# Substitutions in a minibinder against a Microbacterium GntR regulator

The starting design is a helical, 91-residue minibinder against a GntR family transcriptional regulator from an unclassified Microbacterium.

Target sequence: MPALSVRTVSLVDAVAESLRLAIINAEYEPGSPLTEVRVSEDFGVARSTAKAAVERLVAAGFLERSPHRSAQIPLLTEKDVVDLYETRQIIEGAAVRLSAASGKPPSAAEKAETELINAAVRGDRDAVATADVAFHTALVEAAGLSNLADLHAMLMGRAHIAMVQVQRRNPDGAHRSHSEHEKILAAIRDGDADAAAQALSQHLSRAQADFRRGGSD

Starting design: SRFIINQIRKLADKLEKEKGMERVGNMLRAIADFLAENPVDPEVLVLFLAELRRGYSKGELTEEVIEKLVEKLEEKSGISNLREALRRARR

Co-folded model of the target and the binder:
Amino acid sequence: MPALSVRTVSLVDAVAESLRLAIINAEYEPGSPLTEVRVSEDFGVARSTAKAAVERLVAAGFLERSPHRSAQIPLLTEKDVVDLYETRQIIEGAAVRLSAASGKPPSAAEKAETELINAAVRGDRDAVATADVAFHTALVEAAGLSNLADLHAMLMGRAHIAMVQVQRRNPDGAHRSHSEHEKILAAIRDGDADAAAQALSQHLSRAQADFRRGGSD
Amino acid sequence: SRFIINQIRKLADKLEKEKGMERVGNMLRAIADFLAENPVDPEVLVLFLAELRRGYSKGELTEEVIEKLVEKLEEKSGISNLREALRRARR
């Protein structure tokens, strides 16, 4: 059943996915440029394909644009992490308040949380981080405000990089994140916008502290 | 192409360390070694890697799935002996 049910993978998708994984796994030196030429040479693909893949990763926050240079691998400082998590609190807090009004947790967030726990049980820390990103993305998308979702998506490549680093250093973190995510979902089910925003804020504050403790120390 | 082969090897490394996945990891390593010695069109190779990663992320990467992906690789690349080499290596 496997091959017949799978969506066809485009060449741009394949290059972008391989680059994304290489970036989050630190296979490229943080702060270094990732040019269209290098991608074209590494993958043996046309320059236009390499360009499209790089542009996709810039839009998703896995690469940063430089006015004087090509796209660069993110180098996350403590200040960058504080900025990132404070910005996430603003966007995601507003989103869960809107979702709580409906009283229905997004099915995509529930699916992502199921995968998070499954990945944690099998010890796949990278899959835990991917599911964690998917959970928060689903909460924001459920607010139904496409501009909000677009702004949030611009952050989440860097958030994904940060999450992988924390998951690798702190294997017990997945269980704690699961407990905190369930509190957010429960508040949404209760229709309690203030409780949902508070649960999310506490979760993001704890996640920020975990990153700063492991990355800065 | 050497970059892509190394990424297949890294996936093999990861699978060899996961409980119950050692045989799948060994298969990927044999495939990477074969492809290092039998170059194919890099675009076909990057698509093969993408399919491997998709199967891995979904927890669906089995020996049977690998064999089907190799069949697809042979069709797209024009090589004809990878599945047979893989069967011999597994004996």
């Amino acid at each position: 059943m496997p091959a017949l049910s799978v969506r066809t993978v485009s060449l741009v998708d394949a290059v972008a996915e391989s680059l994304r994984l290489a970036i989050i796994n630190a296979e490229y030196e943080p702060g270094s440029p990732l040019t269209e030429v290098r991608v074209s040479e590494d993958f043996g693909v046309a320059r236009s394909t390499a360009k499209a893949a790089v542009e996709r990763l810039v839009a998703a926050g896995f690469l940063e644009r430089s006015p004087h240079r090509s796209a660069q691998i993110p180098l996350l400082t403590e200040k960058d992490v504080v900025d990132l998590y404070e910005t996430r609190q603003i966007i995601e807090g507003a989103a869960v308040r809107l979702s709580a009004a409906s009283g229905k947790p997004p099915s995509a967030a529930e699916k992502a949380e199921t995968e998070l726990i499954n990945a944690a049980v099998r010890g796949d820390r990278d899959a835990v981080a991917t599911a964690d990103v998917a959970f928060h993305t689903a909460l924001v998308e459920a607010a139904g405000l496409s501009n909000l979702a677009d702004l949030h998506a611009m952050l989440m490549g860097r958030a994904h990089i940060a999450m992988v680093q924390v998951q690798r250093r702190n294997p017990d973190g997945a269980h704690r994140s699961h407990s905190e995510h369930e509190k957010i979902l429960a508040a949404i089910r209760d229709g309690d916008a203030d409780a949902a925003a508070q649960a999310l804020s506490q979760h993001l504050s704890r996640a920020q502290a975990d990153f700063r403790r492991g990355g800065s120390d | 192409s050497r970059f892509i082969i190394n990424q297949i090897r890294k996936l093999a490394d990861k699978l060899e360390k996961e409980k119950g996945m050692e045989r799948v990891g060994n298969m990927l390593r044999a495939i990477a070694d074969f492809l290092a010695e039998n170059p194919v069109d890099p675009e076909v190779l990057v698509l093969f890697l993408a399919e491997l990663r998709r199967g891995y992320s979904k927890g669906e990467l089995t020996e049977e799935v690998i064999e089907k992906l190799v069949e697809k690789l042979e069709e797209k690349s024009g090589i004809s002996n990878l599945r047979e080499a893989l069967r011999r290596a597994r004996r």

Binder helix 3 lies against target L11, A14, S18 and L21. On helix 1, binder F3 and I4 meet target F43, while binder K14 forms salt bridges with a second patch, target D124 and D126. All structures here are predicted, and all binding changes are computed from them rather than measured.

Each variant is built on and compared with the best design so far, called the template.

## 1. K68L

K68L scores level with the starting design and is not kept. The lysine, on helix 4, only grazes target M1 and P2, and leucine makes no lasting contact, so there appears to be little at stake here.

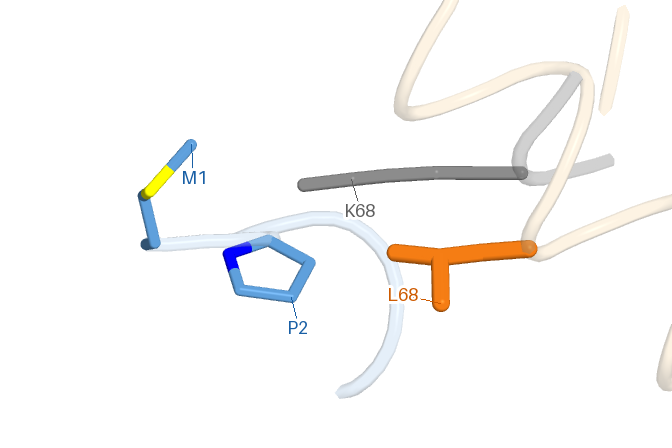
K68L near target M1 and P2, with the old side chain gray, the new one orange and target residues blue. Each close-up shows one of several predicted models, with close polar atoms joined by dashes; a bond that most other predictions lack is treated as absent in the text.

## 2. F3I

F3I brings a predicted gain and becomes the template. The helix 1 phenylalanine rests on target Y28, D42 and F43, whereas isoleucine keeps only Y28 and D42. Elsewhere, binder E43 reaches target V45, and binder E18 no longer sits near the like charge of target D124. Binder K10 stops packing against target E27, and binder R53 loses its hydrogen bond to target S18. The smaller hydrophobic side chain may let the whole binder settle more comfortably.

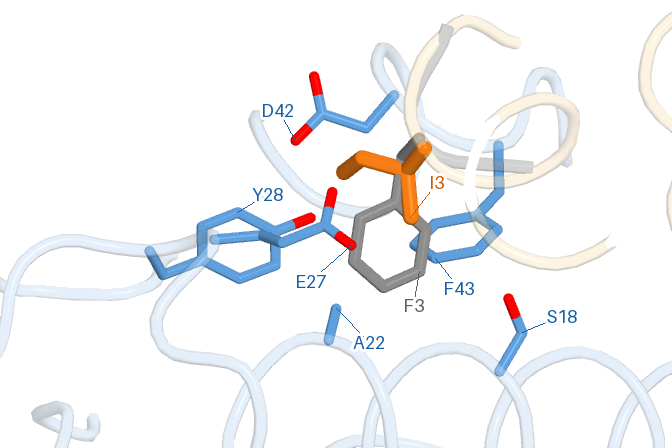
F3I beside target Y28, D42 and F43, with the old binder laid onto the new pose.

## 3. I3N, Q7E and E43K

Together, I3N, Q7E and E43K score far below the template. Beforehand, binder I3 touches target Y28 and D42, binder Q7 hydrogen-bonds to target S18, and binder E43 lies against target L11 and V45. The variant cannot be placed reliably, and either the lost hydrophobic packing or the altered charges could be responsible.

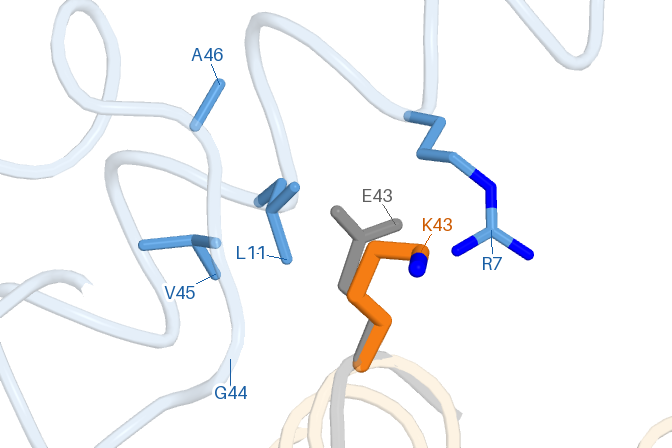
E43K near target L11 and V45, with the variant laid onto the earlier design's pose.

## 4. Q7N

Q7N is computed to be strongly unfavorable. From helix 1, glutamine packs against target S18 and hydrogen-bonds to both its side chain and its backbone. Asparagine has the same amide on a chain one carbon shorter, yet gives no dependable pose, which suggests that reach matters.

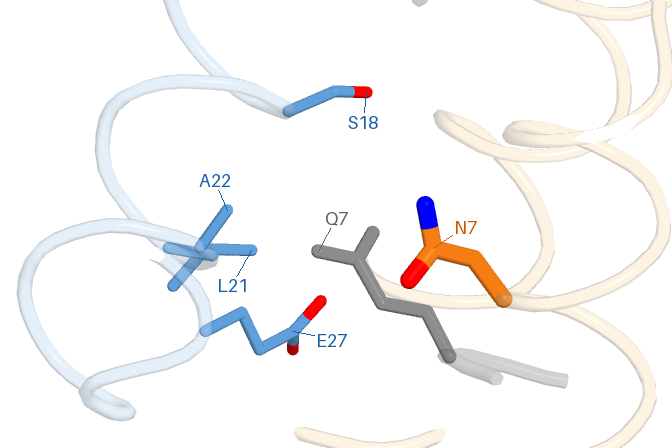
Q7N beside target S18, L21 and A22.

## 5. Q7H, R53L and L69S

A large predicted loss follows from Q7H, R53L and L69S. The variant gives up the amide that bonds to target S18 and the helix 3 arginine lying on target L21, and its placement is uncertain. Binder L69 has no stable target contact, though a serine there might weaken the fold. The effects cannot be separated here.

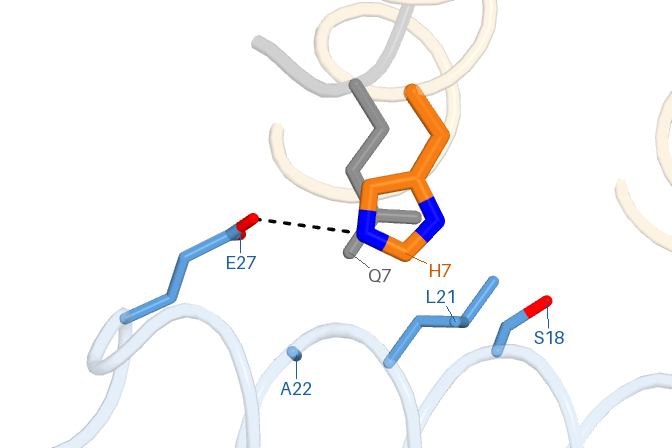
Q7H near target S18, L21 and A22.

## 6. I3V, E43V and L49F

The variant with I3V, E43V and L49F underperforms the template in silico. Binder V3 touches target D42 and F43 but not Y28, binder V43 keeps target L11 but loses V45, and binder F49 only brushes target S18 and L21. New contacts elsewhere, including a salt bridge from binder R53 to target E17, do not compensate. The shorter valines may cover the surface less well, although no substitution is isolated.

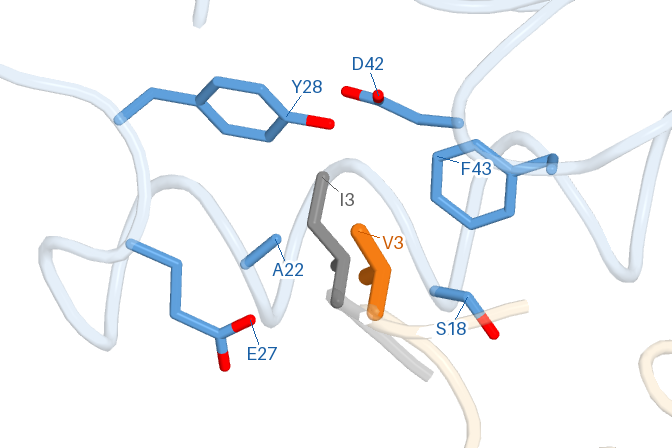
I3V beside target Y28, D42 and F43.

## 7. Q7D, L47G and A50E

Combining Q7D, L47G and A50E ranks far worse. No reliable complex emerges, so the old contacts are the only guide. Aspartate is shorter than glutamine and cannot donate a side-chain hydrogen bond to target S18. On helix 3, glycine removes the side chain covering target L11, and glutamate puts bulk and charge where alanine meets target A14. Any of these could be costly.

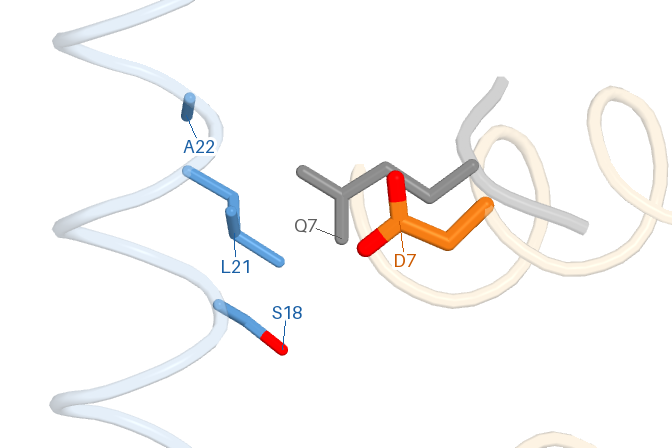
Q7D beside target S18, L21 and A22.

## 8. V46W

V46W scores far below the template. This helix 3 valine nestles among target A14, V15 and F43, while the tryptophan variant finds no convincing position. Both residues are hydrophobic, so the likely problem is a ring too large for the space.

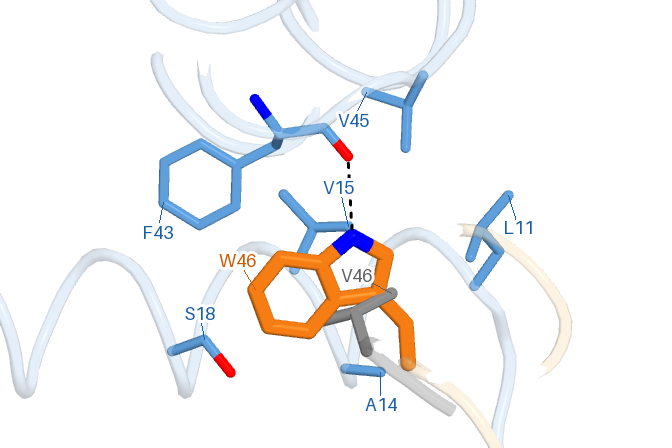
V46W among target A14, V15 and F43.

## 9. P42K

P42K is computed to be favorable and joins F3I in the template. The helix 3 proline touches only target G44. Lysine keeps that contact, adds target F43 and hydrogen-bonds to the backbone of target E41, while binder V65 picks up target L4. A long aliphatic stem ending in a hydrogen-bond donor seems to suit this junction of target helix and loop.

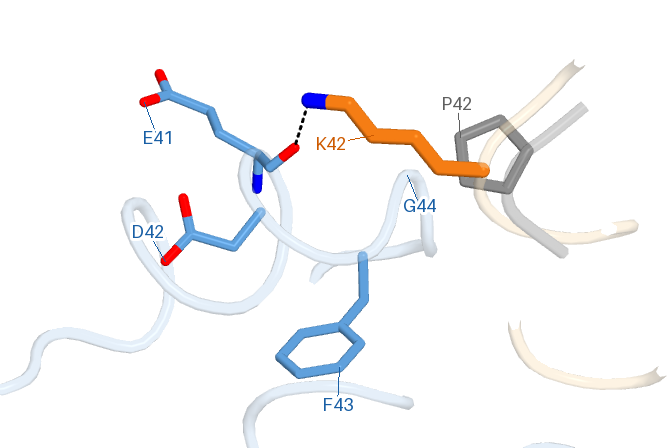
P42K beside target E41, F43 and G44.

## 10. I4T, V46I and K68G

I4T, V46I and K68G are together neutral in silico, and the template stands. Binder T4 only skims target F43, where isoleucine sits snugly. Binder I46 retains target A14 and F43 but loses V15, and binder G68 drops the lysine's contact with target L4. Binder R53 trades packing against target L21 for a hydrogen bond to S18. New contacts from binder S1 and I3 to target D42 and F43 may offset the losses.

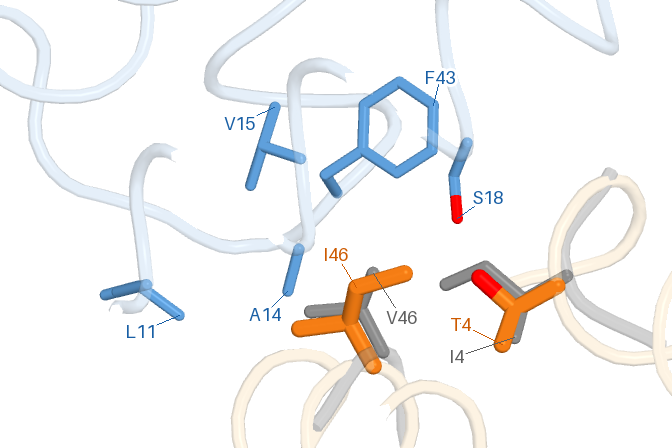
V46I and I4T near target A14, V15 and F43.

## 11. E64P

E64P ranks about even with the template and is not adopted. Neither residue at this helix 4 position holds on to the target. Binder V65 loses target L4 at no evident cost, suggesting that this contact matters little.

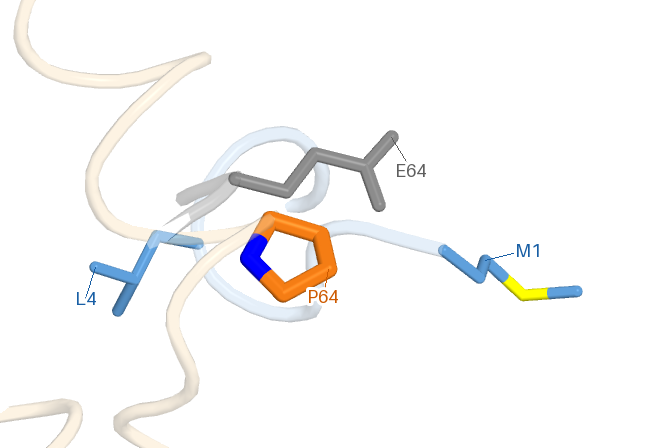
E64P with target M1 and L4.

## 12. E64Y

With E64Y, predicted binding is essentially unchanged, and the template stays. Tyrosine, like glutamate, makes no persistent target contact, so its ring apparently adds nothing to the interface.

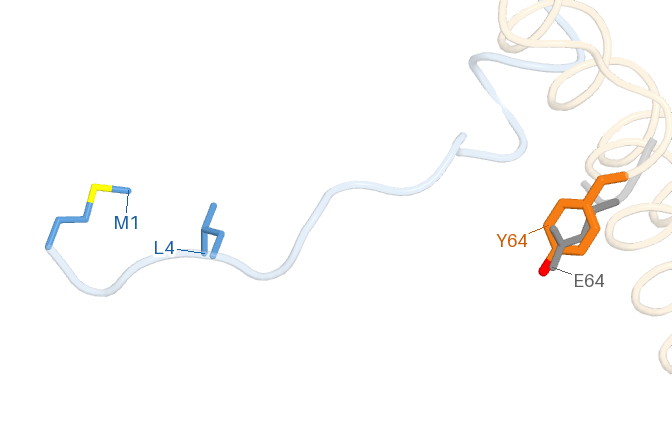
E64Y with target M1 and L4.

## 13. K42A

K42A produces a large predicted loss. Alanine still touches target F43 but loses both the hydrogen bond to the target E41 backbone and the contact with target G44, which proline also makes. Touching target F43 alone thus seems insufficient at this position.

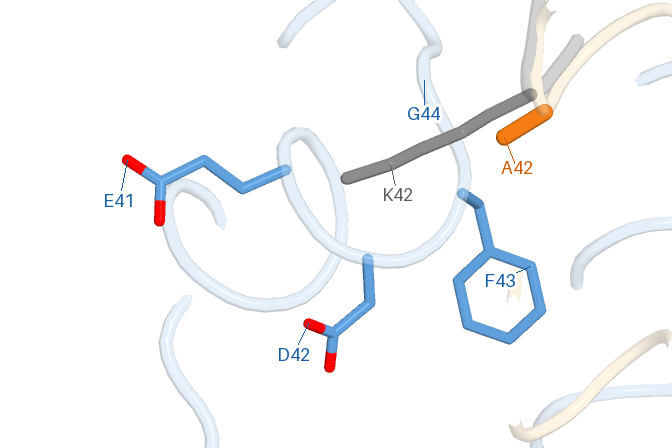
K42A beside target E41, F43 and G44.

## 14. K17R, E18Q and G55N

The variant carrying K17R, E18Q and G55N outperforms the template in silico and replaces it. None of the old residues engages the target steadily. Now binder R17, on helix 1, hydrogen-bonds to the backbone of target G123, and binder Q18, in the following loop, lies against target R122. Binder K14 adds packing against target D126, while binder N55 on helix 3 finds no regular partner. A closer fit to this second patch plausibly explains the gain, but the credit belongs to the set.

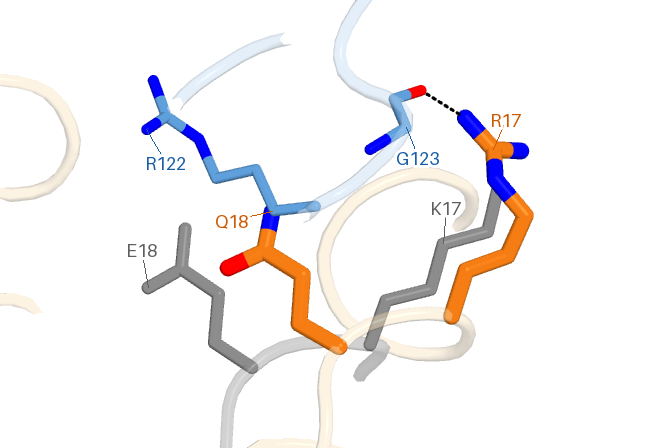
E18Q and K17R beside target R122 and G123.

## 15. Q7H

On its own, Q7H ranks far worse than the template. Glutamine's hydrogen bonds to target S18 give way to a complex too uncertain to interpret. Histidine can donate and accept hydrogen bonds, but its rigid ring probably cannot match the amide's geometry. This substitution could have been enough to cause the loss in variant 5.

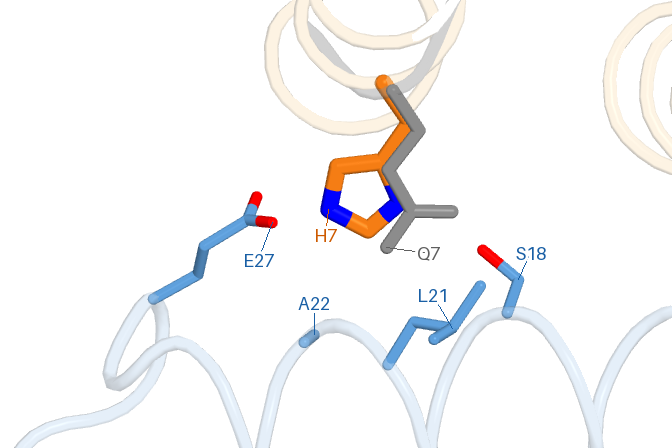
Q7H near target S18, L21 and A22, with the variant laid onto the earlier design's pose.

## 16. Q7W

Q7W underperforms by a wide margin in silico. A bulky indole replaces the amide facing target S18, and no trustworthy pose results. Extra hydrophobic surface appears to be no substitute for well-placed hydrogen bonds, and it may also crowd the site.

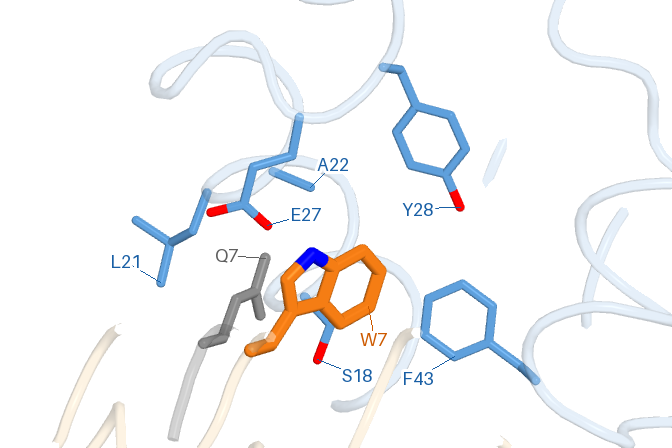
Q7W among target S18, L21, A22 and Y28.

## 17. R53L

R53L alone is computed to be highly unfavorable. Arginine stretches along target E17 and L21, whereas the leucine variant has no well-defined placement. Although leucine might suit target L21, it lacks the length and positive charge that presumably help beside the acidic target E17. It too may have contributed to the loss in variant 5.

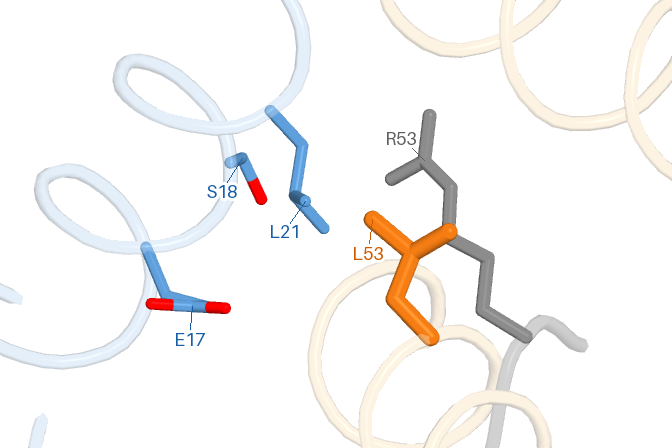
R53L beside target E17, S18 and L21.

## 18. Q7H, M27Q and E51A

Q7H, M27Q and E51A together score far below the template. Beforehand, binder M27 on helix 2 makes no sustained target contact, and binder E51 on helix 3 only grazes target V9. The variant cannot be positioned with confidence. Losing the glutamine at target S18 is probably sufficient explanation, given variant 15, and the other substitutions do not rescue it.

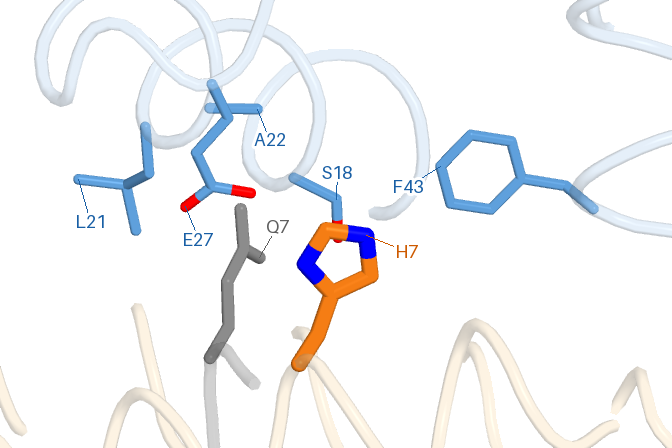
Q7H near target S18, L21, A22 and F43.

## The final design

The best design is variant 14, which carries F3I, K17R, E18Q, P42K and G55N. It ranks far better than the start, and its interface is predicted with confidence.

Final sequence: SRIIINQIRKLADKLERQKGMERVGNMLRAIADFLAENPVDKEVLVLFLAELRRNYSKGELTEEVIEKLVEKLEEKSGISNLREALRRARR

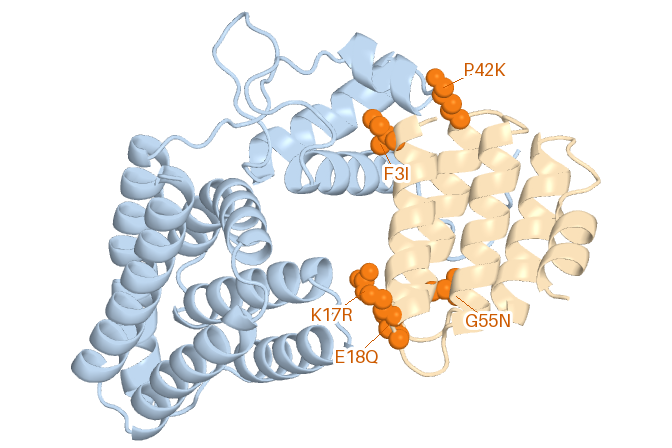
The whole final complex, with the target pale blue, the binder pale orange and side chains that differ from the start as orange spheres.

## What this target wants from a binder

The predictions favor glutamine at binder position 7, hydrogen-bonded to target S18, and arginine at 53, lying along target E17 and L21. They favor lysine at binder position 42, reaching the backbone of target E41. Compact hydrophobic side chains suit binder position 3, where isoleucine meets target Y28, and position 46, where valine fits among target A14, V15 and F43. Binder R17, Q18 and N55 are favored as a group, with the first two contacting the target loop at R122 and G123.

The changes to avoid, on these predictions, are shorter or aromatic replacements for binder Q7, tryptophan at 46, alanine at 42 and leucine at 53. Binder L47 and A50 cover target L11 and A14, but their individual importance is untested. The substitutions tried at binder positions 64 and 68 make little computed difference.